# Shaping a nanobody against a Pseudomonas DUF922 protein

The starting design is a 119-residue nanobody that sits against helices of a DUF922 domain-containing protein from Pseudomonas.

Target, possibly one domain of the protein: MRGIWLLLALTPLALAAEPVSSTVREQHYLVYGRTIEEIRRSIGERSPVRNAHSAFGGATETHYSASYRLVPVAETQCLLKDAAVKAESVVTLPQLAPGTLPPAVSAEWRRYYLALRAHEYQHVESARASARVAQQWLAGLQLSGPCHAARPRVRAAIEARIRMLDERDRLLDSMTDHGRSQGAELDLRIR

Starting nanobody, numbered sequentially: QVQLQESGGGLVQAGGSLRLSCAASGTDISKYAMGWYRQAPGKQREWVAGITNDGYPMYADFVKGRFTISRDNAKNTVFLQMNSLKPEDTAVYYCNRFEPGKPARDIPWGKGTQVTVSS

Computed backbone of the complex, before any changes:
């Protein structure tokens, strides 16, 4: 095992209980309406979560970061120490303004909100698990050569790992249609 | 042309197990994420599980550890191992191939396999 190769570690032992520094924060935006159609329209008008074509009910934005030290242990040998990877997630969800609603509308809003929140927290749980696995991967890196030669290779490996984690977060939304195939869509038939 | 063929469905008693397969042709699935969906009579199609091209699994909450998605790229096949089956799992099961950035309408679907769980 020479060079900055990622050794195939036997990762079934890799399940640490939790990453210590991963965090989640929840934030809300107000929406209005007394009918499901009005509430859906209010989400479309007020949601801060958009692309060029659509507004979405909620989102989870995760920032992954890694820290480590490179310690020279010989002229041609470098050790990576103090590996940590964390995920910092921000969950954005709608909040229906207070008011009296028809019971069927109120029940549908609650069902939708819980389904949407569960979808967004699936991103959070995926991110926490991914950070834990990435930390174990980083801590297990075998380096060769002096630290100055290893540093750009370690940086590139971390950047590639983070791009992979970001892609997994996007894939979850693609597979679930942003949670709609998990029930995160208002039923316009409800009156 | 990309074709997906689901198999392994059938009738099983509650608490039983089934293993679904999704054999692909006309494509090399090793480059793509794959997913399983189900649709019960009178319900919308719902996501069950997904797996990245490099084997990272993702599951719907209702799975609760009962199902395991896997892939064998050498056989161009994706699997869904279903354990502890419940009557609520009765549905037609579909697989799908995903490609980041492609419109949903261009993503191929399988024809489905019926799973029926009797009490």
């Amino acid at each position: 095992m020479r060079g900055i190769w990622l050794l195939l570690a036997l990762t079934p032992l890799a399940l640490a209980a939790e990453p210590v520094s991963s965090t989640v924060r929840e934030q809300h935006y107000l929406v209005y309406g007394r009918t499901i159609e009005e509430i859906r329209r209010s989400i479309g008008e007020r949601s801060p979560v958009r692309n060029a074509h659509s507004a979405f009910g909620g989102a989870t934005e995760t920032h992954y970061s890694a820290s480590y030290r490179l310690v020279p242990v010989a002229e041609t040998q470098c050790l990576l120490k103090d590996a940590a990877v964390k995920a910092e997630s921000v969950v954005t969800l709608p909040q229906l303004a207070p008011g009296t609603l028809p019971p069927a509308v109120s029940a549908e809003w609650r069902r939708y909100y819980l389904a949407l929140r569960a979808h967004e927290y699936q991103h959070v749980e995926s991110a926490r698990a991914s950070a834990r696995v990435a930390q174990q991967w980083l801590a297990g890196l075998q380096l060769s050569g002096p630290c100055h030669a290893a540093r750009p290779r370690v940086r590139a490996a971390i950047e590639a790992r983070i791009r992979m984690l970001d892609e997994r977060d996007r894939l979850l939304d693609s597979m679930t249609d942003h949670g709609r195939s998990q029930g995160a869509e208002l039923d316009l038939r409800i009156r | 042309q990309v074709q997906l063929q689901e198999s392994g469905g059938g009738l099983v008693q509650a608490g039983g197990s089934l293993r679904l397969s999704c054999a692909a042709s006309g494509t090399d699935i090793s480059k793509y994420a794959m997913g399983w969906y189900r649709q019960a009579p009178g319900k919308q199609r719902e996501w069950v599980a997904g797996i990245t091209n490099d084997g990272y699994p993702m599951y719907a909450d209702f799975v609760k550890g009962r199902f395991t998605i896997s892939r064998d790229n050498a056989k161009n096949t994706v699997f869904l191992q279903m354990n502890s089956l419940k009557p609520e799992d009765t549905a037609v099961y579909y697989c799908n191939r995903f490609e980041p950035g492609k419109p949903a309408r261009d993503i191929p679907w399988g024809k489905g396999t019926q799973v029926t769980v009797s009490s």

The nanobody's Ala33, Trp47, Met58 and Phe98 lie against a hydrophobic patch formed by the target's Leu171, Leu172 and Met175. In CDR2, Asp54 makes a salt bridge with the target's Arg168, and Tyr56 rests against the same arginine. Framework Tyr37 hydrogen-bonds to the backbone of target Met175.

All structures and binding effects here are predictions from computer-built interfaces, not measurements. Each step mutates the best design so far and is compared with it.

## G50Y

The binder's Gly50, in CDR2, only grazes the target's Met175. Is the G50Y variant predicted to retain less affinity than the starting design?

Yes, far less, and the start is kept. No reliable binding pose emerges. A tyrosine ring probably needs more room than exists this close to the hydrophobic patch.

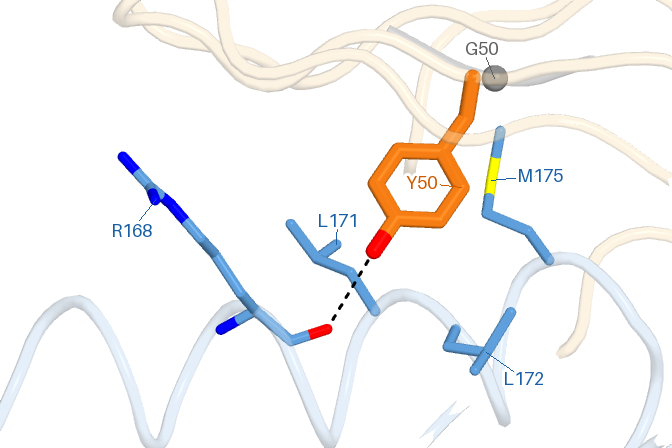
G50Y near Arg168, Leu171, Leu172 and Met175, with the old side chain gray, the new one orange and target residues blue. Throughout, dashed lines are the polar contacts of just the one model drawn; a bond that most other predictions lack is treated as absent in the text.

## T52V and D54G

In CDR2, Thr52 brushes the target's Arg168 and Leu171, while Asp54 pairs with that arginine. Do T52V and D54G bring about stronger binding?

No, predicted binding weakens greatly, and both are dropped. The variant cannot be placed with confidence. Losing the salt bridge is a plausible cause, though removing the threonine hydroxyl may also matter.

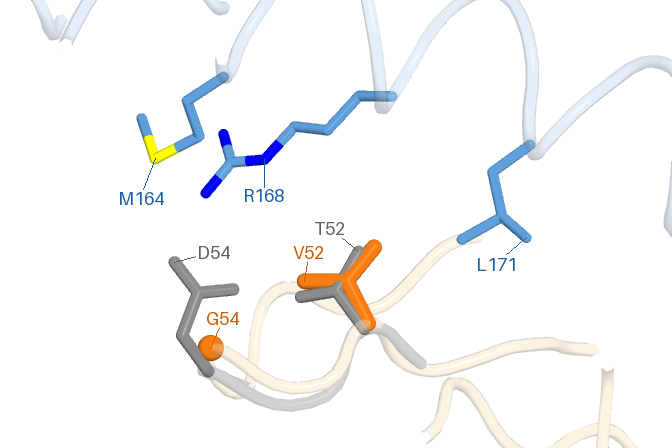
T52V and D54G laid onto the earlier pose, near target Met164, Arg168 and Leu171.

## Y56R and Y59Q

The binder's Tyr56 leans on the target's Arg168, and Tyr59 hydrogen-bonds through its backbone to target Gln122. Is changing both, with Y56R and Y59Q, a gain, a loss or neutral?

A large predicted loss, with no dependable pose, so neither stays. Arg56 would bring positive charge beside the target's arginine, which could repel it, but Y59Q may share the blame.

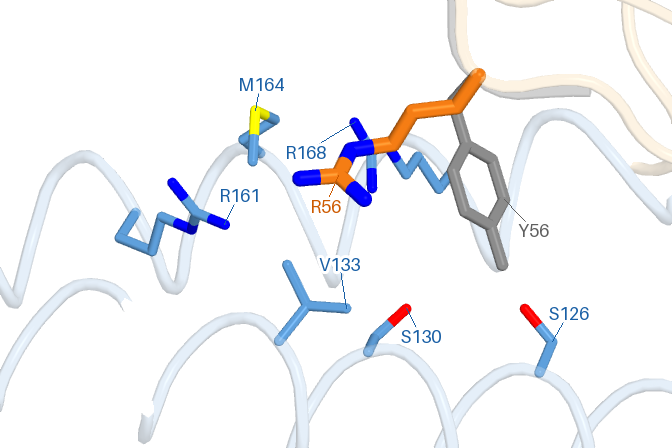
Y56R laid onto the earlier pose, near target Ser126, Met164 and Arg168.

## G50A and Y56H

These mutations add a methyl group at Gly50, beside the target's Met175, and shrink the ring that meets target Arg168. Can I order this variant without worrying about losing binding?

No, binding is expected to drop sharply, and the start remains best. The model finds no convincing placement. Crowding at 50, poorer packing at 56, or both could be responsible.

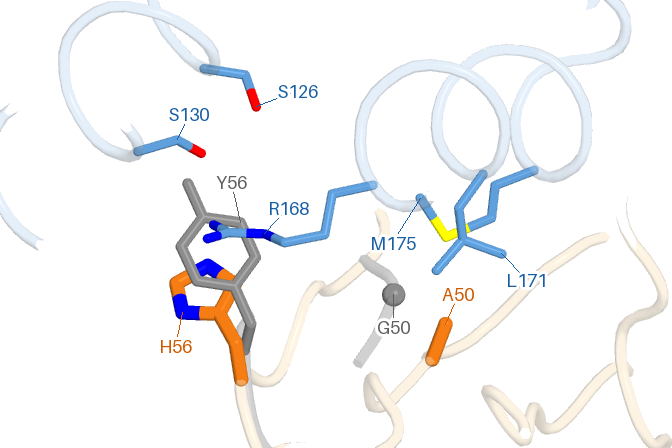
G50A and Y56H near target Ser126, Arg168, Leu171 and Met175.

## E99I and P100A

In CDR3, Glu99 has no consistent contact with the target, and Pro100 rests against target Glu167. Do E99I and P100A tend to improve or spoil binding?

They improve predicted binding greatly, and both are carried forward. Ile99 lightly touches the target's Leu171 and Ser174. Ala100 keeps Glu167 and adds Leu171, although the binder's Met58 loses that leucine.

Removing a negative charge near an acidic and hydrophobic surface may help, as may freeing the loop from proline's rigid ring. The two contributions cannot be separated.

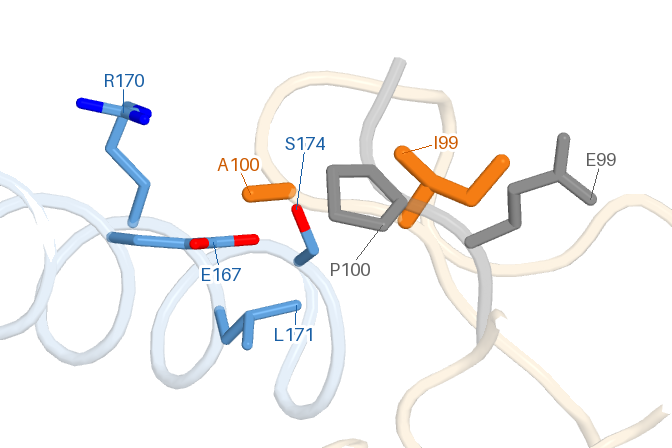
E99I and P100A near target Glu167, Arg170, Leu171 and Ser174.

## G50D and Y59F

G50D puts a carboxylate where glycine skims the target's Met175. Y59F removes the hydroxyl from the residue whose backbone bonds to target Gln122. Does this variant retain less affinity than the best design so far?

Yes, much less is predicted, and it is set aside without a trustworthy pose. Phenylalanine can make the same backbone bond, so suspicion falls on aspartate, which adds bulk and charge beside hydrophobic residues.

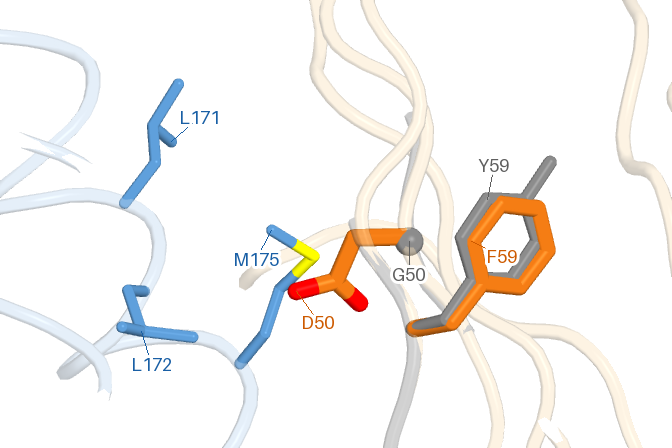
G50D and Y59F laid onto the earlier pose, with target Leu171, Leu172 and Met175.

## M58F

Met58, in CDR2, lies against the target's Leu172 and Met175. Does M58F bring about stronger binding?

Yes, stronger binding is predicted, and Phe58 joins the best design so far. It keeps both contacts and reaches the target's Ser126. Elsewhere, the binder's Trp47 gains target Ser181, and Asp54 gains target Met164. The broad, rigid ring probably fills this space better than a flexible methionine.

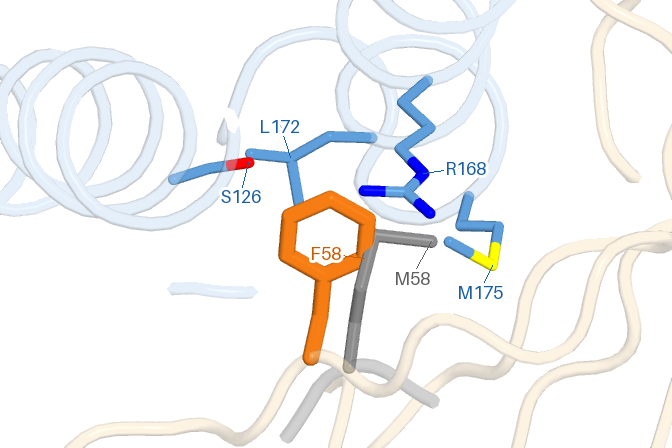
M58F among target Ser126, Arg168, Leu172 and Met175.

## G50M

The binder's Gly50 still makes only glancing contact with the target's Met175. Does G50M count as a gain, a loss or neutral?

A large computed loss, so glycine stays. No credible pose is found, even with a flexible, hydrophobic side chain. Every replacement tried here adds bulk, which suggests a lack of room, although only tyrosine and methionine are tested alone.

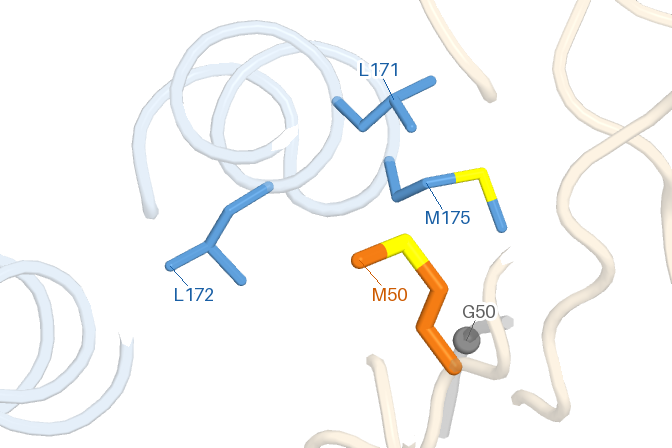
G50M beside target Leu171, Leu172 and Met175.

## F58M and I99L

The binder's Phe58 touches the target's Ser126, Leu172 and Met175, and the backbone of Ile99 now hydrogen-bonds to target Ser174. Can I order F58M with I99L and expect to keep the binding?

No, predicted binding drops, and both are discarded. Met58 misses Ser126, Leu99 merely brushes Leu171 and Ser174 without the hydrogen bond, and the binder's Asp54 loses target Met164. Giving up the ring probably costs something, while leucine's different branching may shift CDR3.

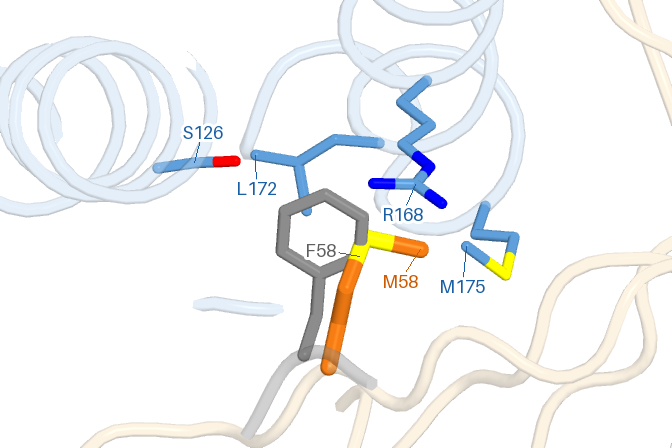
F58M near target Ser126, Arg168, Leu172 and Met175.

## I51K and N53T

In CDR2, Ile51 has only slight contact with the target's Met175, as does Asn53 with target Leu171. Are I51K and N53T likely to improve or spoil binding?

They are predicted to improve it, and both are kept. Thr53 settles against Leu171, while Lys51 still only grazes Met175. The binder's Tyr56 gains target Ser126, and Phe58 trades target Met175 for Arg168.

Threonine's methyl group may suit leucine better than asparagine's amide does, but lysine could also help reposition the loop, so neither earns sole credit.

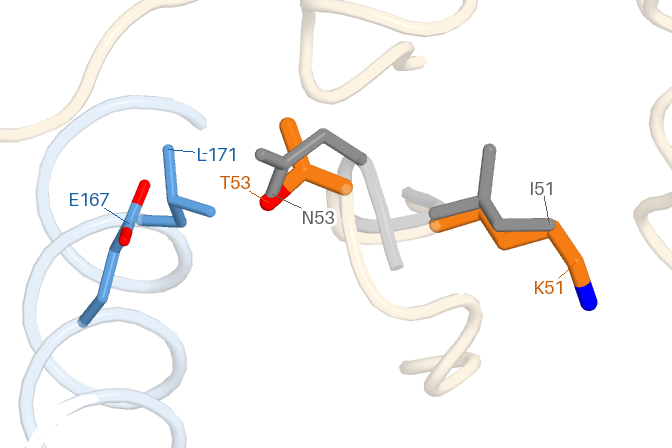
I51K and N53T, with target Glu167 and Leu171.

## Y56M

The binder's Tyr56 now contacts the target's Ser126 and Arg168. Does the Y56M variant retain less affinity than the best design so far?

Yes, modelled affinity falls steeply, and tyrosine stays. Met56 holds Arg168 but loses Ser126. Tyrosine's large, flat side chain seems to span the two in a way methionine cannot, which also fits the earlier losses in variants carrying arginine or histidine here.

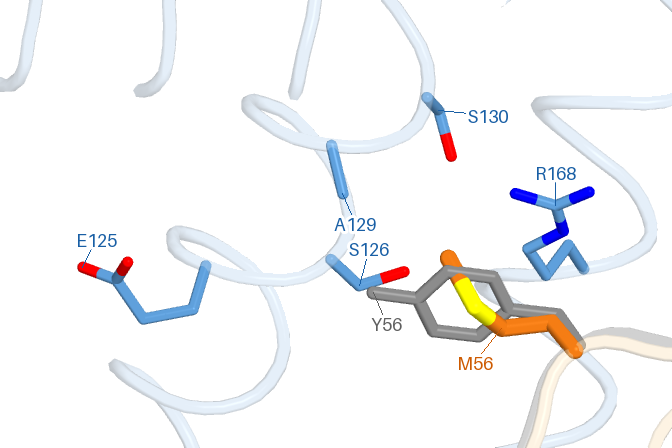
Y56M near target Glu125, Ser126, Ala129, Ser130 and Arg168.

## D54L and F98L

The binder's Asp54 touches the target's Met164 and forms the salt bridge with Arg168. Phe98, in CDR3, lies against target Ser174 and Met175. Do D54L and F98L strengthen binding?

No, computed binding is far weaker, and neither is adopted. The pose becomes uncertain. As with D54G, the arginine loses its charged partner, but the missing ring at 98 could be costly too.

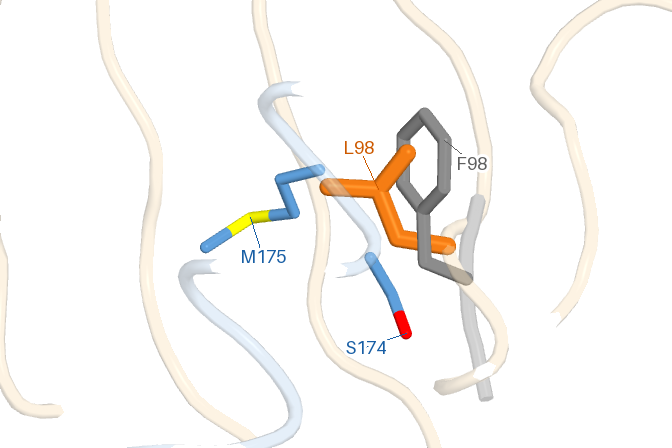
F98L laid onto the earlier pose, beside target Ser174 and Met175.

## A104P

Ala104, in CDR3, just brushes the target's Ser174. Is A104P a gain, a loss or neutral?

About neutral in the prediction, so alanine is retained. Pro104 makes no lasting contact with the target, suggesting that this position contributes little to the interface.

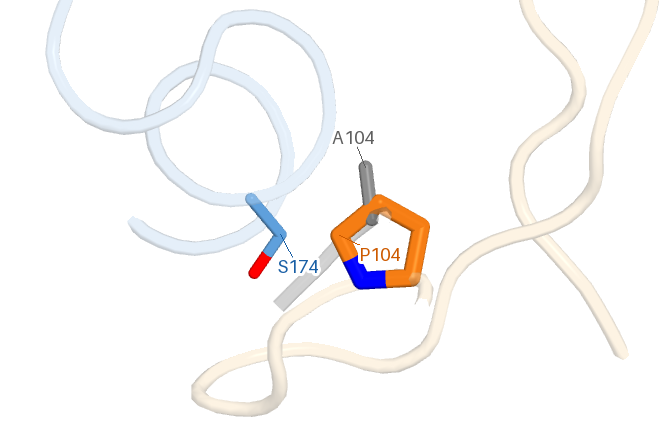
A104P near target Ser174.

## F58M

The binder's Phe58 now sits against the target's Ser126, Arg168 and Leu172. Can I order F58M on its own without worrying about binding?

No, binding is expected to fall, and phenylalanine stays. Met58 keeps Arg168 and Leu172 but loses Ser126. The binder's Tyr56 also loses that serine, and Ala33 loses target Met175. This reversal supports the idea that the ring both fills space and helps seat its neighbours.

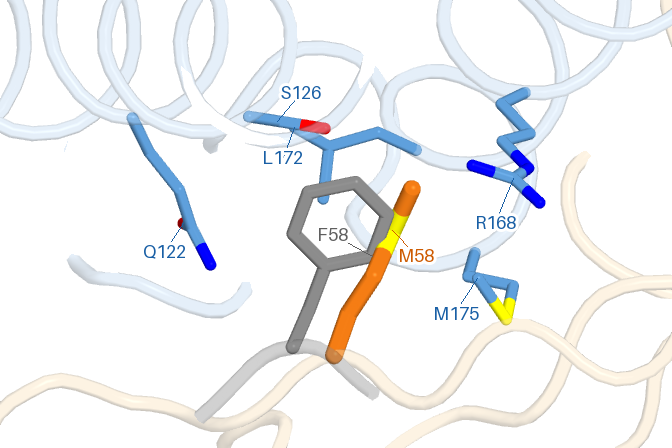
F58M among target Gln122, Ser126, Arg168, Leu172 and Met175.

## T53F and K102Y

Thr53, in CDR2, contacts the target's Leu171, and Lys102, in CDR3, bonds through its backbone to target Ser174. Do T53F and K102Y tend to improve or spoil binding?

They weaken it in the prediction, and both are left behind. Phe53 keeps Leu171 and adds target Glu167, Tyr102 preserves the backbone bond, and the binder's Ala100 gains target Arg170. These contacts do not explain the loss.

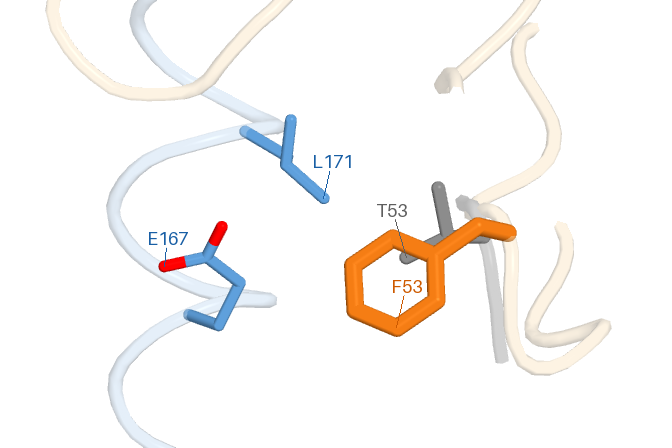
T53F beside target Glu167 and Leu171.

## F98Y and G101L

In CDR3, Phe98 meets the target's Ser174 and Met175, and the backbone of Gly101 hydrogen-bonds to that serine. Does the variant with F98Y and G101L retain less affinity than the best design so far?

Yes, less is predicted, so it is not kept. Both positions preserve their contacts, and Leu101 adds target Arg170, leaving no evident cause. The added hydroxyl may be poorly accommodated, or the loop may need glycine's flexibility.

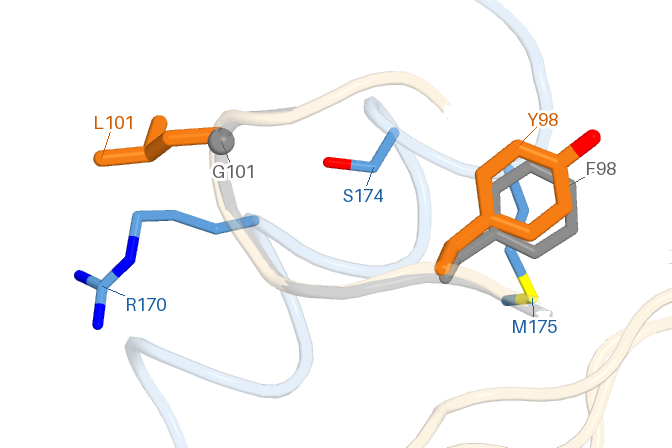
F98Y and G101L near target Arg170, Ser174 and Met175.

## The resulting design

The best design overall carries I51K, N53T, M58F, E99I and P100A. It is predicted to bind far better than the start, with a confidently modelled interface.

Final sequence: QVQLQESGGGLVQAGGSLRLSCAASGTDISKYAMGWYRQAPGKQREWVAGKTTDGYPFYADFVKGRFTISRDNAKNTVFLQMNSLKPEDTAVYYCNRFIAGKPARDIPWGKGTQVTVSS

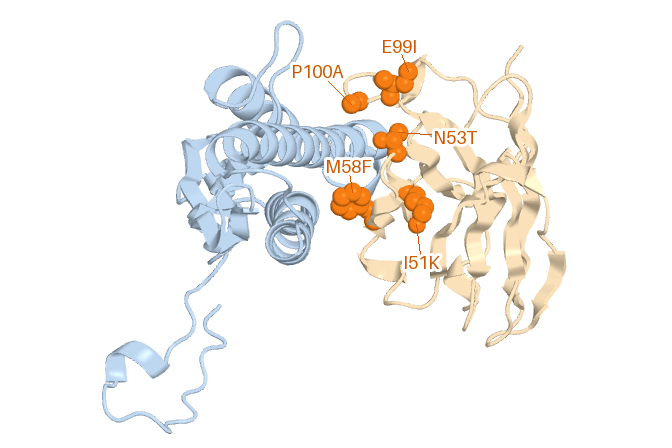
The final complex, with the target pale blue, the binder pale orange and the changed side chains as orange spheres.

## What this target wants

The predictions favor close, largely nonpolar cover for the target's Leu171, Leu172 and Met175, supplied by the binder's Ala33, Trp47, Thr53, Phe58, Phe98 and Ala100. Around the target's Arg168, they favor tyrosine at binder position 56 and phenylalanine at 58, both reaching target Ser126. They also point to keeping the Asp54 salt bridge, though that residue is never changed alone.

In CDR3, the favored Ile99 and Ala100 belong to a loop that bonds to the target's Ser174 through the backbone of Ile99, Gly101 and Lys102. Lys51 with Thr53 is likewise supported only as a pair.

The predictions argue against adding bulk at Gly50, replacing either ring at 56 or 58 with methionine, and assuming that a larger side chain helps simply because it touches more of the target.